# Antibody variants against a phage gp6-like head-tail connector protein

Target, a bacterial phage gp6-like head-tail connector protein: MNGKPVSTEEFKKFLNLEGIDLDEDALELTLDAAISYCNKRNETEYTKDNCPKEVRLAILGLATHYFENRTGDASQSQTVVLKGVDRLLDIAREKISL

Starting antibody Fv: VH: QVQLVQSGAEVKKPGASVKVSCKAFGYTFTWVFNHWVRQAPGQGLEWVGWIILKLGVTKYAQKFQGRVTMTRDTSISTAYMELSRLRSDDTAVYYCARKPLFLLGNNEEVWGQGTMVTVSS VL: DIQMTQSPSSVSASVGDRVTIACRASQDIFYKLNWYQQRPGKAPQLLIYAATYLESGVPSRFSGSGSGTDFTLTINSLQPEDFATYYCQQSYDHPFTFGGGTKLEIK

A model of the two together, with the target as the first chain:
């Protein structure tokens, strides 16, 4: 019933690519993969209503990497991306419980 | 290591046009925004617009709409900015900067050295 | 257009001081805020992206914080090479706008 923590529309805006035709199915797939990672990592089912800003940024950053990487055009390593993502997820976890 | 090299300084009269180039060395990656930012002497930074090298898609700040044209030649990794109907208040250093489209945790933003454009009668 | 208001416009400080620079956006820009350092006669250099992330090679004495409309750049233990002008920039919506700058002078 509750919507996704981040929409494909929001993802395109984060990329500054509103109004540019992209592979919409790939956008959704990569966004869902990023949401799944963040949900599993923090043991929480994030929704539109309960997702902190830090987690939204983590989802968007990871989805961006997945989308770039799907064509073999990735400009940076997954290790670097995940380090930033995991830091944001840790902040959200500390705010809820230890 | 990536380096952006811009064309040399230009002196123009009011009403003329100027075209500045920005060529990348060290890679040929084209899924980038190529931003143009200017700085009048003693003043702050002002965003002019960007072009996506791969796609050729552009965005311009409203105040430059109709006077600026951004193009590129991906075969030589070069972006261009042309500004027409020059006025004295267009006197500035014009910088190019490149940033990959798909960016978080990315440290690959690179700036050119700047191109001084002087508009005087 | 999203207006970016920087304060102070200038600051004088001593080596070793802690300096903070504020940036306020005229609307919510999420985390889409960058900080740049510009030394005299040089191109700007990115220090902080996404409000809080240090660019590679940037010393750890620099930090960024904030989200939404209010953002802060902090320099802990100011060094002589930090004499420069600092700009915030939003990349949330076009046109991408800069703050007016903060000139940092070493006493």
């Amino acid at each position: 019933m509750n919507g996704k923590p981040v929409s494909t529309e929001e993802f395109k805006k984060f990329l500054n690519l509103e109004g540019i035709d992209l592979d919409e199915d790939a956008l959704e797939l990569t966004l869902d993969a990023a949401i799944s990672y963040c949900n599993k990592r923090n043991e929480t089912e994030y929704t539109k209503d309960n997702c902190p800003k830090e987690v939204r940024l983590a989802i968007l950053g990871l989805a961006t990497h997945y989308f770039e990487n799907r064509t073999g055009d990735a400009s940076q390593s997954q290790t670097v991306v995940l380090k930033g993502v995991d830091r944001l997820l840790d902040i959200a976890r500390e705010k809820i419980s230890l | 290591q990536v380096q952006l090299v811009q064309s040399g300084a230009e002196v123009k009269k009011p009403g003329a046009s100027v075209k500045v180039s920005c060529k990348a060395f060290g890679y040929t990656f084209t899924w980038v925004f190529n931003h143009w930012v200017r700085q009048a002497p003693g003043q702050g930074l002002e965003w002019v617009g960007w072009i996506i090298l791969k796609l050729g898609v552009t965005k311009y700040a409203q105040k430059f709409q109709g006077r600026v044209t951004m193009t590129r030649d991906t075969s030589i990794s070069t972006a261009y900015m042309e500004l027409s109907r020059l006025r004295s208040d267009d006197t500035a250093v014009y910088y190019c900067a490149r940033k990959p489209l798909f960016l978080l945790g990315n440290n690959e933003e690179v700036w050119g050295q700047g191109t001084m454009v002087t508009v005087s009668s | 257009d999203i207006q970016m208001t920087q304060s102070p416009s200038s600051v004088s400080a001593s080596v070793g001081d802690r300096v903070t620079i504020a940036c306020r956006a005229s609307q919510d820009i999420f985390y889409k805020l960058n900080w740049y350092q510009q030394r005299p006669g040089k191109a700007p250099q990115l220090l902080i992206y996404a409000a809080t992330y240090l660019e590679s090679g940037v010393p750890s004495r620099f930090s960024g914080s904030g989200s939404g409309t209010d953002f802060t750049l902090t320099i802990n233990s100011l060094q002589p090479e930090d004499f420069a002008t600092y700009y915030c920039q939003q990349s949330y919506d076009h046109p991408f706008t800069f703050g007016g700058g903060t000139k940092l002078e070493i006493k």

The target site combines hydrophobic helix residues, including Phe14, Leu57 and Leu88, with loops around Asn16 and Gln76. Antibody residues carry H: (heavy) or L: (light), target residues have no prefix, and numbering is sequential along each chain.

Structures and outcomes are computed, not measured, with each effect drawn from a comparison of predicted interfaces. Each design is judged against the parent, the best design so far.

## CDR-H3 and the surrounding loops

What follows from H:asparagine 106 to arginine, L:isoleucine 29 to valine and L:tyrosine 53 to arginine?

Prediction: The design ranks lower. H:106 in CDR-H3 loses its backbone hydrogen bond to Gln76, and L:Arg53 in CDR-L2 only grazes Leu88, a hydrophobic partner probably better suited to the old ring. L:29 makes no lasting contact either way, and the pose shifts.

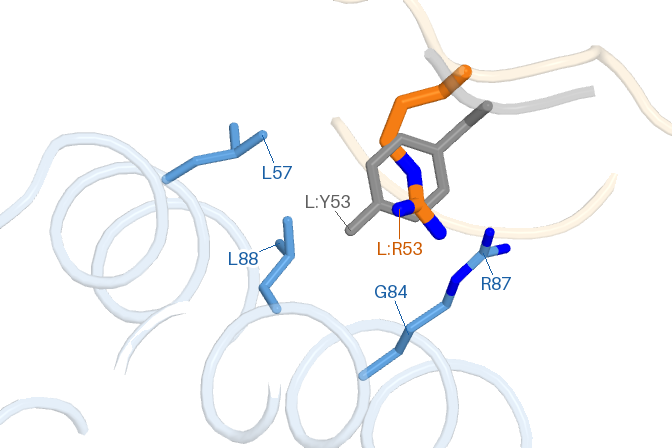
L:tyrosine 53 to arginine, old side chain gray and new orange, with target Leu57 and Leu88 in blue. Only one of the repeated predictions is pictured each time, with dashes for its possible hydrogen bonds; only those that persist from model to model count as bonds in the text.

How do H:asparagine 106 to aspartate and L:tyrosine 31 to histidine fare?

Prediction: They are deleterious. The pose shifts and the Gln76 bond goes again. In CDR-L1, the smaller, more polar histidine fails to reproduce tyrosine's packing against Lys53 and Leu57.

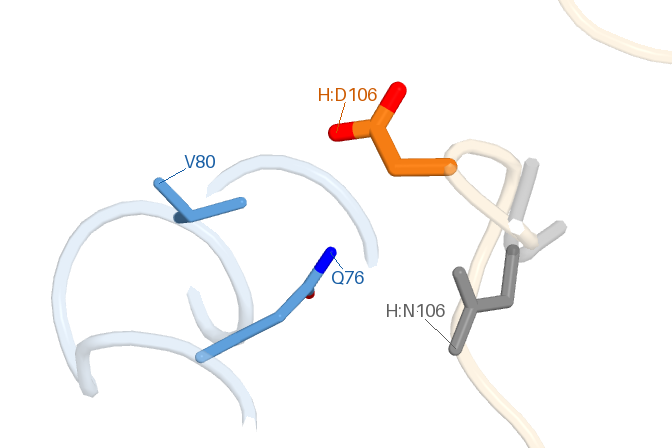
H:asparagine 106 to aspartate, overlaid near Gln76 and Val80.

What about H:phenylalanine 33 to tyrosine with L:phenylalanine 96 to serine?

Prediction: This pair ranks lower. H:33 in CDR-H1 trades Leu17 packing for hydrogen bonds to Asn16 and the Leu15 backbone, while L:96 in CDR-L3 leaves Asn16. In the shifted pose, the new bonds may not repay the lost packing.

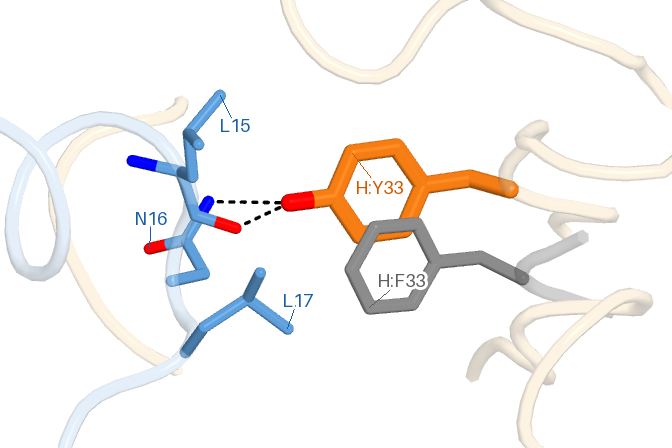
H:phenylalanine 33 to tyrosine beside Leu15, Asn16 and Leu17.

What happens with H:phenylalanine 29 to arginine, H:asparagine 106 to aspartate and L:tyrosine 31 to phenylalanine?

Prediction: The design ranks higher and becomes the parent. H:29 in CDR-H1 moves from Asp73 to hydrogen-bond with the Ser75 backbone, and L:Phe31 adds Phe14 and Arg56 to its contacts. A shifted pose brings H:Trp31 against Phe67, Glu68 and Thr71. These gains may outweigh H:Asp106 releasing Gln76.

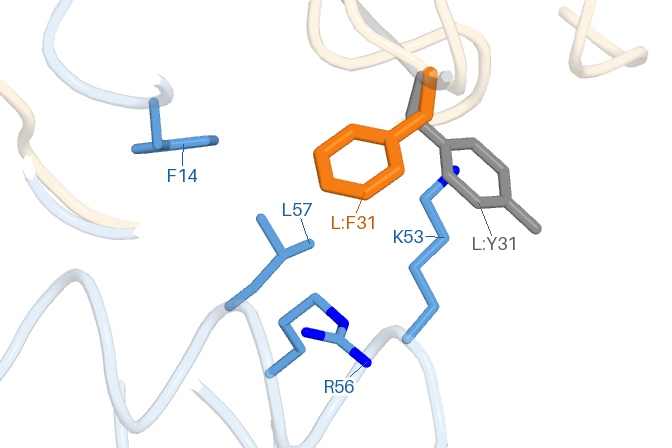
L:tyrosine 31 to phenylalanine, overlaid near Phe14, Lys53, Arg56 and Leu57.

## The helical face and the Asn16 loop

What do H:leucine 101 to aspartate and L:lysine 32 to leucine do?

Prediction: They are strongly deleterious, and no reliable pose emerges. In the parent, L:Lys32 of CDR-L1 donates a hydrogen bond to the Phe14 backbone, which a leucine side chain cannot do. Aspartate in CDR-H3 would also put charge near Leu15 and Leu17. Either could be responsible.

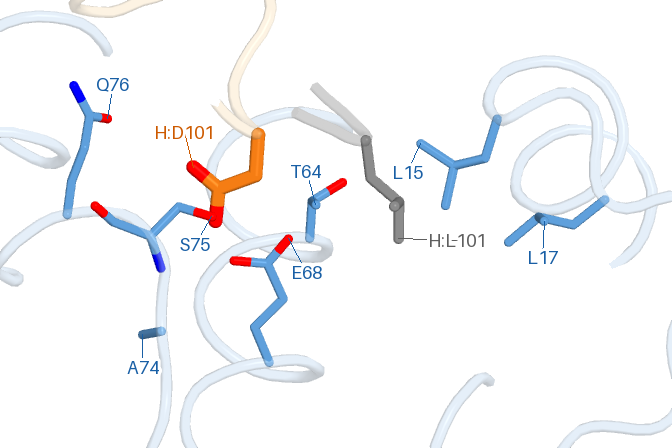
H:leucine 101 to aspartate, laid onto the parent's pose near Leu15, Leu17, Thr64 and Glu68.

How do L:phenylalanine 31 to tyrosine and L:tyrosine 53 to phenylalanine compare with the parent?

Prediction: The pair is beneficial and is carried forward. The restored L:Tyr31 keeps just Lys53 and Leu57, while L:53 moves from those residues to Gly84 and Leu88. Without its hydroxyl, that ring may better suit this nonpolar patch.

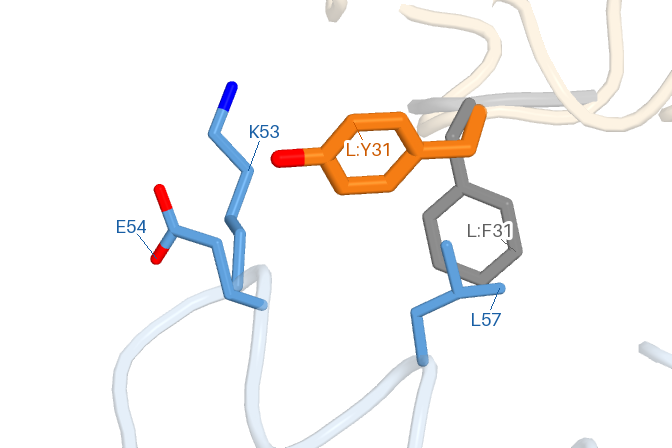
L:phenylalanine 31 to tyrosine, overlaid near Lys53, Glu54 and Leu57.

What comes of H:isoleucine 52 to leucine and L:serine 91 to aspartate?

Prediction: The design ranks higher and is the new parent. H:Leu52 in CDR-H2 rests against Leu17, which isoleucine only brushes, perhaps because its branching fits better. L:91 in CDR-L3 bonds to Asn16 through its backbone either way. Neither substitution can be credited alone.

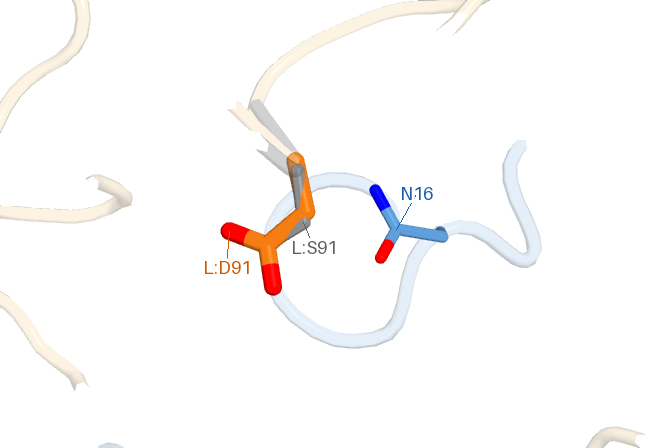
L:serine 91 to aspartate beside Asn16.

And H:tryptophan 50 to threonine with H:leucine 52 to asparagine?

Prediction: The pair is neutral, so the parent stays. H:50 gives up only glancing contacts, and H:Asn52 loosens from Leu17. H:Trp31 picks up Leu17 instead, which may compensate.

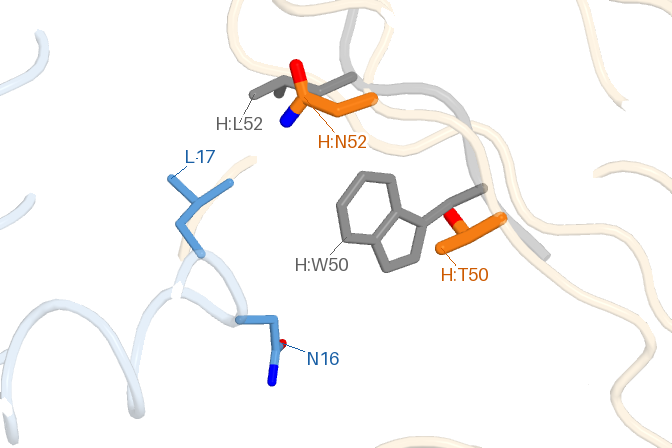
H:tryptophan 50 to threonine and H:leucine 52 to asparagine near Asn16 and Leu17.

## Heavy-chain loops around Thr64 and Phe67

What is the effect of H:leucine 101 to tyrosine and H:glycine 105 to tyrosine?

Prediction: It is deleterious. H:Tyr101 adds Leu17 to leucine's Leu15 and Thr64 contacts, and H:Tyr105 settles against Gln76 and Val80. However, H:Trp31 loses Phe67 and Glu68, and H:Leu103 loses Gln76, suggesting that bulky CDR-H3 rings displace their neighbours.

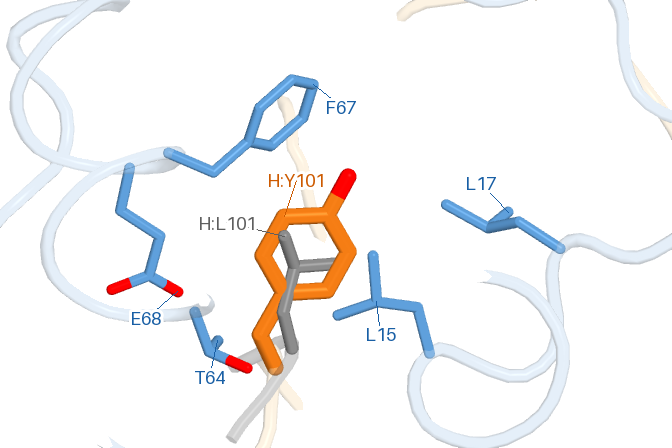
H:leucine 101 to tyrosine among Leu15, Leu17 and Thr64.

Where do H:tryptophan 31 to leucine and H:aspartate 106 to proline rank?

Prediction: About level with the parent, which stays. Tryptophan in CDR-H1 spans Leu22, Phe67, Glu68, Thr71 and Asp73, while leucine keeps only Asp73, so that broad contact seems dispensable. The H:106 backbone bond to Gln76, present again in this parent, survives with proline.

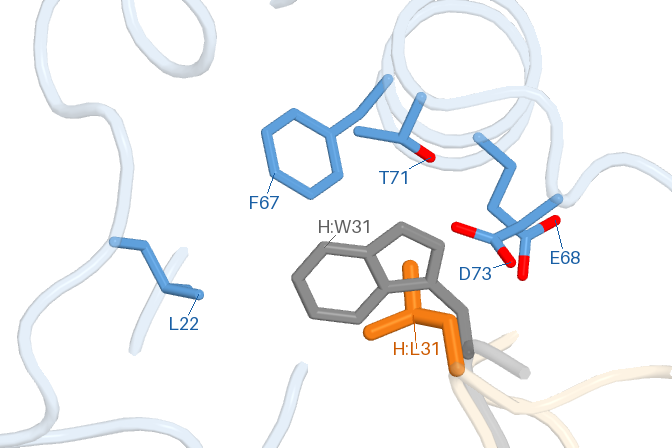
H:tryptophan 31 to leucine near Leu22, Phe67, Thr71 and Asp73.

What about H:phenylalanine 102 to leucine, H:glycine 105 to threonine and L:phenylalanine 30 to glutamine?

Prediction: The design ranks lower. H:Leu102 retains Phe14 and Gly61, exchanging Leu57 for Leu60 and Thr64, and H:Thr105 reaches Gly84. The likelier cost lies in CDR-L1, where L:Phe30 covers Phe14, Lys53, Arg56, Leu57 and Leu60 but polar glutamine merely skims Arg56.

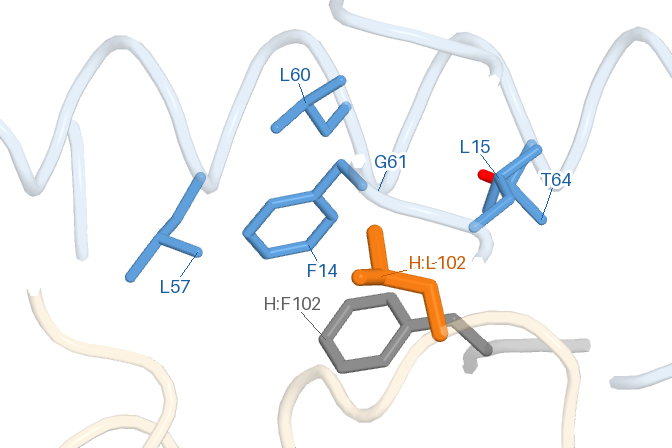
H:phenylalanine 102 to leucine among Phe14, Leu57, Leu60, Gly61 and Thr64.

## Light-chain loops around Lys13 and Leu57

How do L:tyrosine 31 to phenylalanine, L:tyrosine 92 to threonine and L:phenylalanine 96 to tryptophan fare?

Prediction: Together they are deleterious. L:Phe31 holds Lys53 and Leu57 and adds Glu54, but CDR-L3 loses packing against Lys13 at L:92 and Asn16 at L:96. Threonine may be too short, and tryptophan the wrong shape.

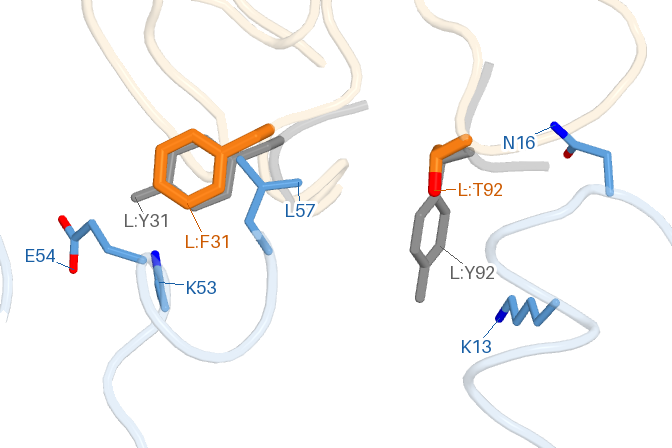
L:tyrosine 31 to phenylalanine and L:tyrosine 92 to threonine, with Lys13, Asn16, Lys53 and Leu57.

What follows from H:leucine 101 to histidine, L:tyrosine 31 to glutamine and L:phenylalanine 96 to glutamine?

Prediction: This combination ranks lower. H:His101 gains a hydrogen bond to Glu68, and L:Gln96 replaces Asn16 packing with another. L:Gln31, however, hardly reaches Lys53 and Leu57. Polar bonds again seem a poor exchange for aromatic packing.

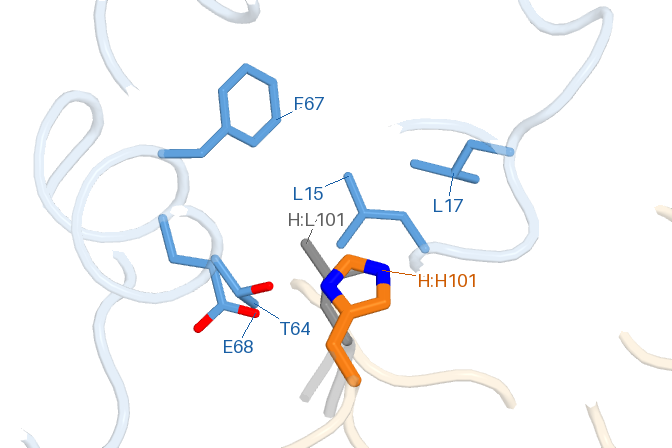
H:leucine 101 to histidine near Leu15, Thr64 and Glu68.

What do H:asparagine 107 to serine and L:phenylalanine 30 to leucine do?

Prediction: They are deleterious. H:107 in CDR-H3 loses only a faint Gln76 contact, whereas L:30 loses its whole patch around Phe14 and Leu57. Hydrophobicity alone appears insufficient there without the ring's reach and flat face.

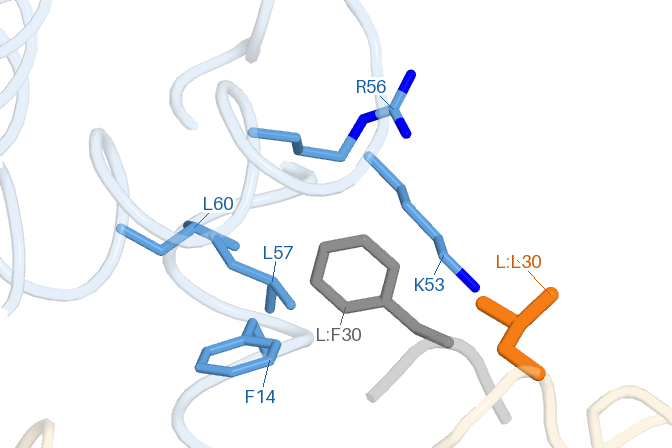
L:phenylalanine 30 to leucine beside Phe14, Lys53, Arg56, Leu57 and Leu60.

## The Ser75 loop and the helical face

What happens with H:arginine 29 to tyrosine and H:leucine 103 to serine?

Prediction: The effect is neutral, and neither is kept. Tyrosine lies against Ser75 as arginine does, and H:103 in CDR-H3 swaps Gln76 packing for a hydrogen bond. This polar loop seems to accept either chemistry.

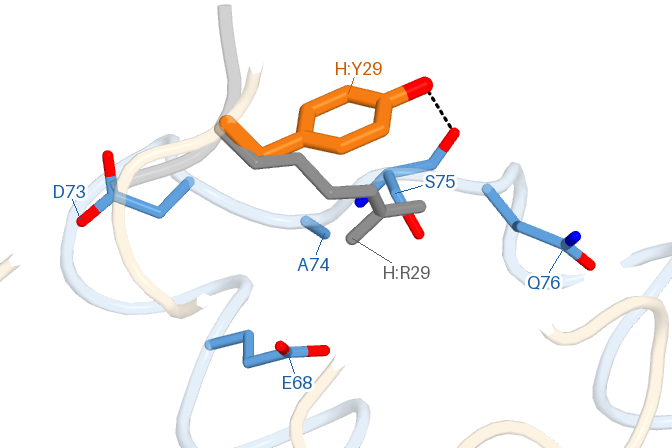
H:arginine 29 to tyrosine near Asp73, Ser75 and Gln76.

And H:tryptophan 31 to leucine with L:tyrosine 92 to glutamine?

Prediction: This pair is also neutral, leaving the parent in place. H:31 keeps only traces of its packing, and L:92 loosens from Lys13. New hydrogen bonds, from H:Arg29 to the Asp73 backbone and H:Glu108 to Ser75, may offset this.

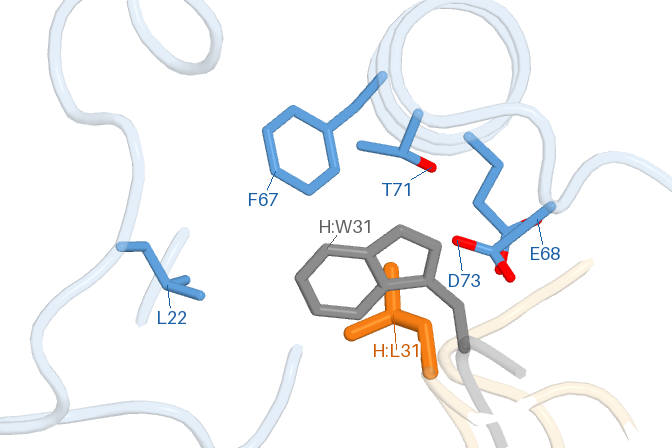
H:tryptophan 31 to leucine beside Phe67, Thr71 and Asp73.

Where do L:lysine 32 to serine and L:phenylalanine 53 to tyrosine rank?

Prediction: Far lower. Serine loses both the packing and the backbone bond at Phe14, and L:Phe30 slips off Phe14, Lys53 and Arg56. L:Tyr53 keeps Leu88, adds Leu57 and occurs in earlier parents, so losing the lysine is the likelier cause.

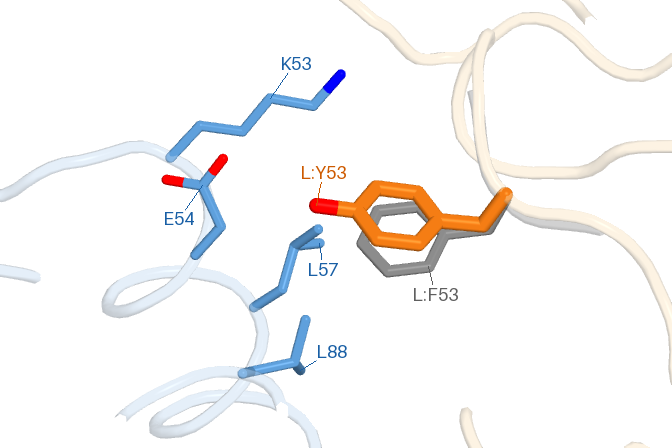
L:phenylalanine 53 to tyrosine, overlaid near Leu57 and Leu88.

## The whole interface

The best design combines H:phenylalanine 29 to arginine, H:isoleucine 52 to leucine, H:asparagine 106 to aspartate, L:tyrosine 53 to phenylalanine and L:serine 91 to aspartate. It ranks far higher than the start, with a confidently predicted interface.

Its sequence: VH: QVQLVQSGAEVKKPGASVKVSCKAFGYTRTWVFNHWVRQAPGQGLEWVGWILLKLGVTKYAQKFQGRVTMTRDTSISTAYMELSRLRSDDTAVYYCARKPLFLLGDNEEVWGQGTMVTVSS VL: DIQMTQSPSSVSASVGDRVTIACRASQDIFYKLNWYQQRPGKAPQLLIYAATFLESGVPSRFSGSGSGTDFTLTINSLQPEDFATYYCQQDYDHPFTFGGGTKLEIK

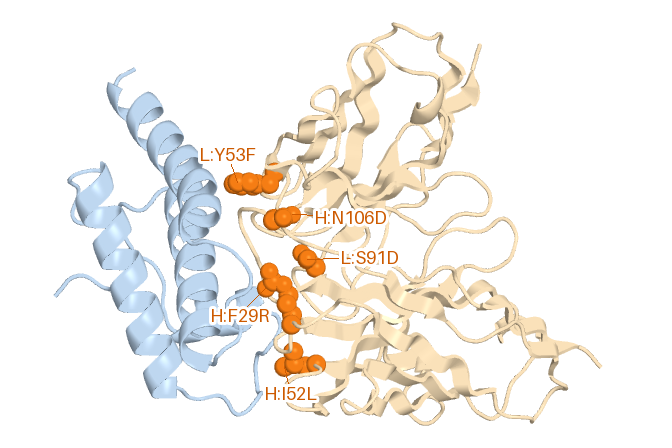
The final complex, target pale blue and antibody pale orange, with side chains that differ from the start as orange spheres.

What does this target want from a binder?

Substitutions always come in groups here, so single-position preferences are inferences. The predictions favor a grip on the Phe14 and Leu57 face: lysine at L:32 to reach the Phe14 backbone, phenylalanine at L:30, and tyrosine or phenylalanine at L:31. They also favor nonpolar packing along the helices from H:Leu101, H:Phe102, H:Leu104 and L:Phe53, with L:Phe96 against Asn16. H:29, H:31, H:52, H:103 and H:106 appear more permissive.

The predictions argue most against replacing L:Lys32. They also disfavor giving up the rings at L:30, L:31 or L:96, even for a new hydrogen bond, and placing charged, polar or bulky side chains at H:101.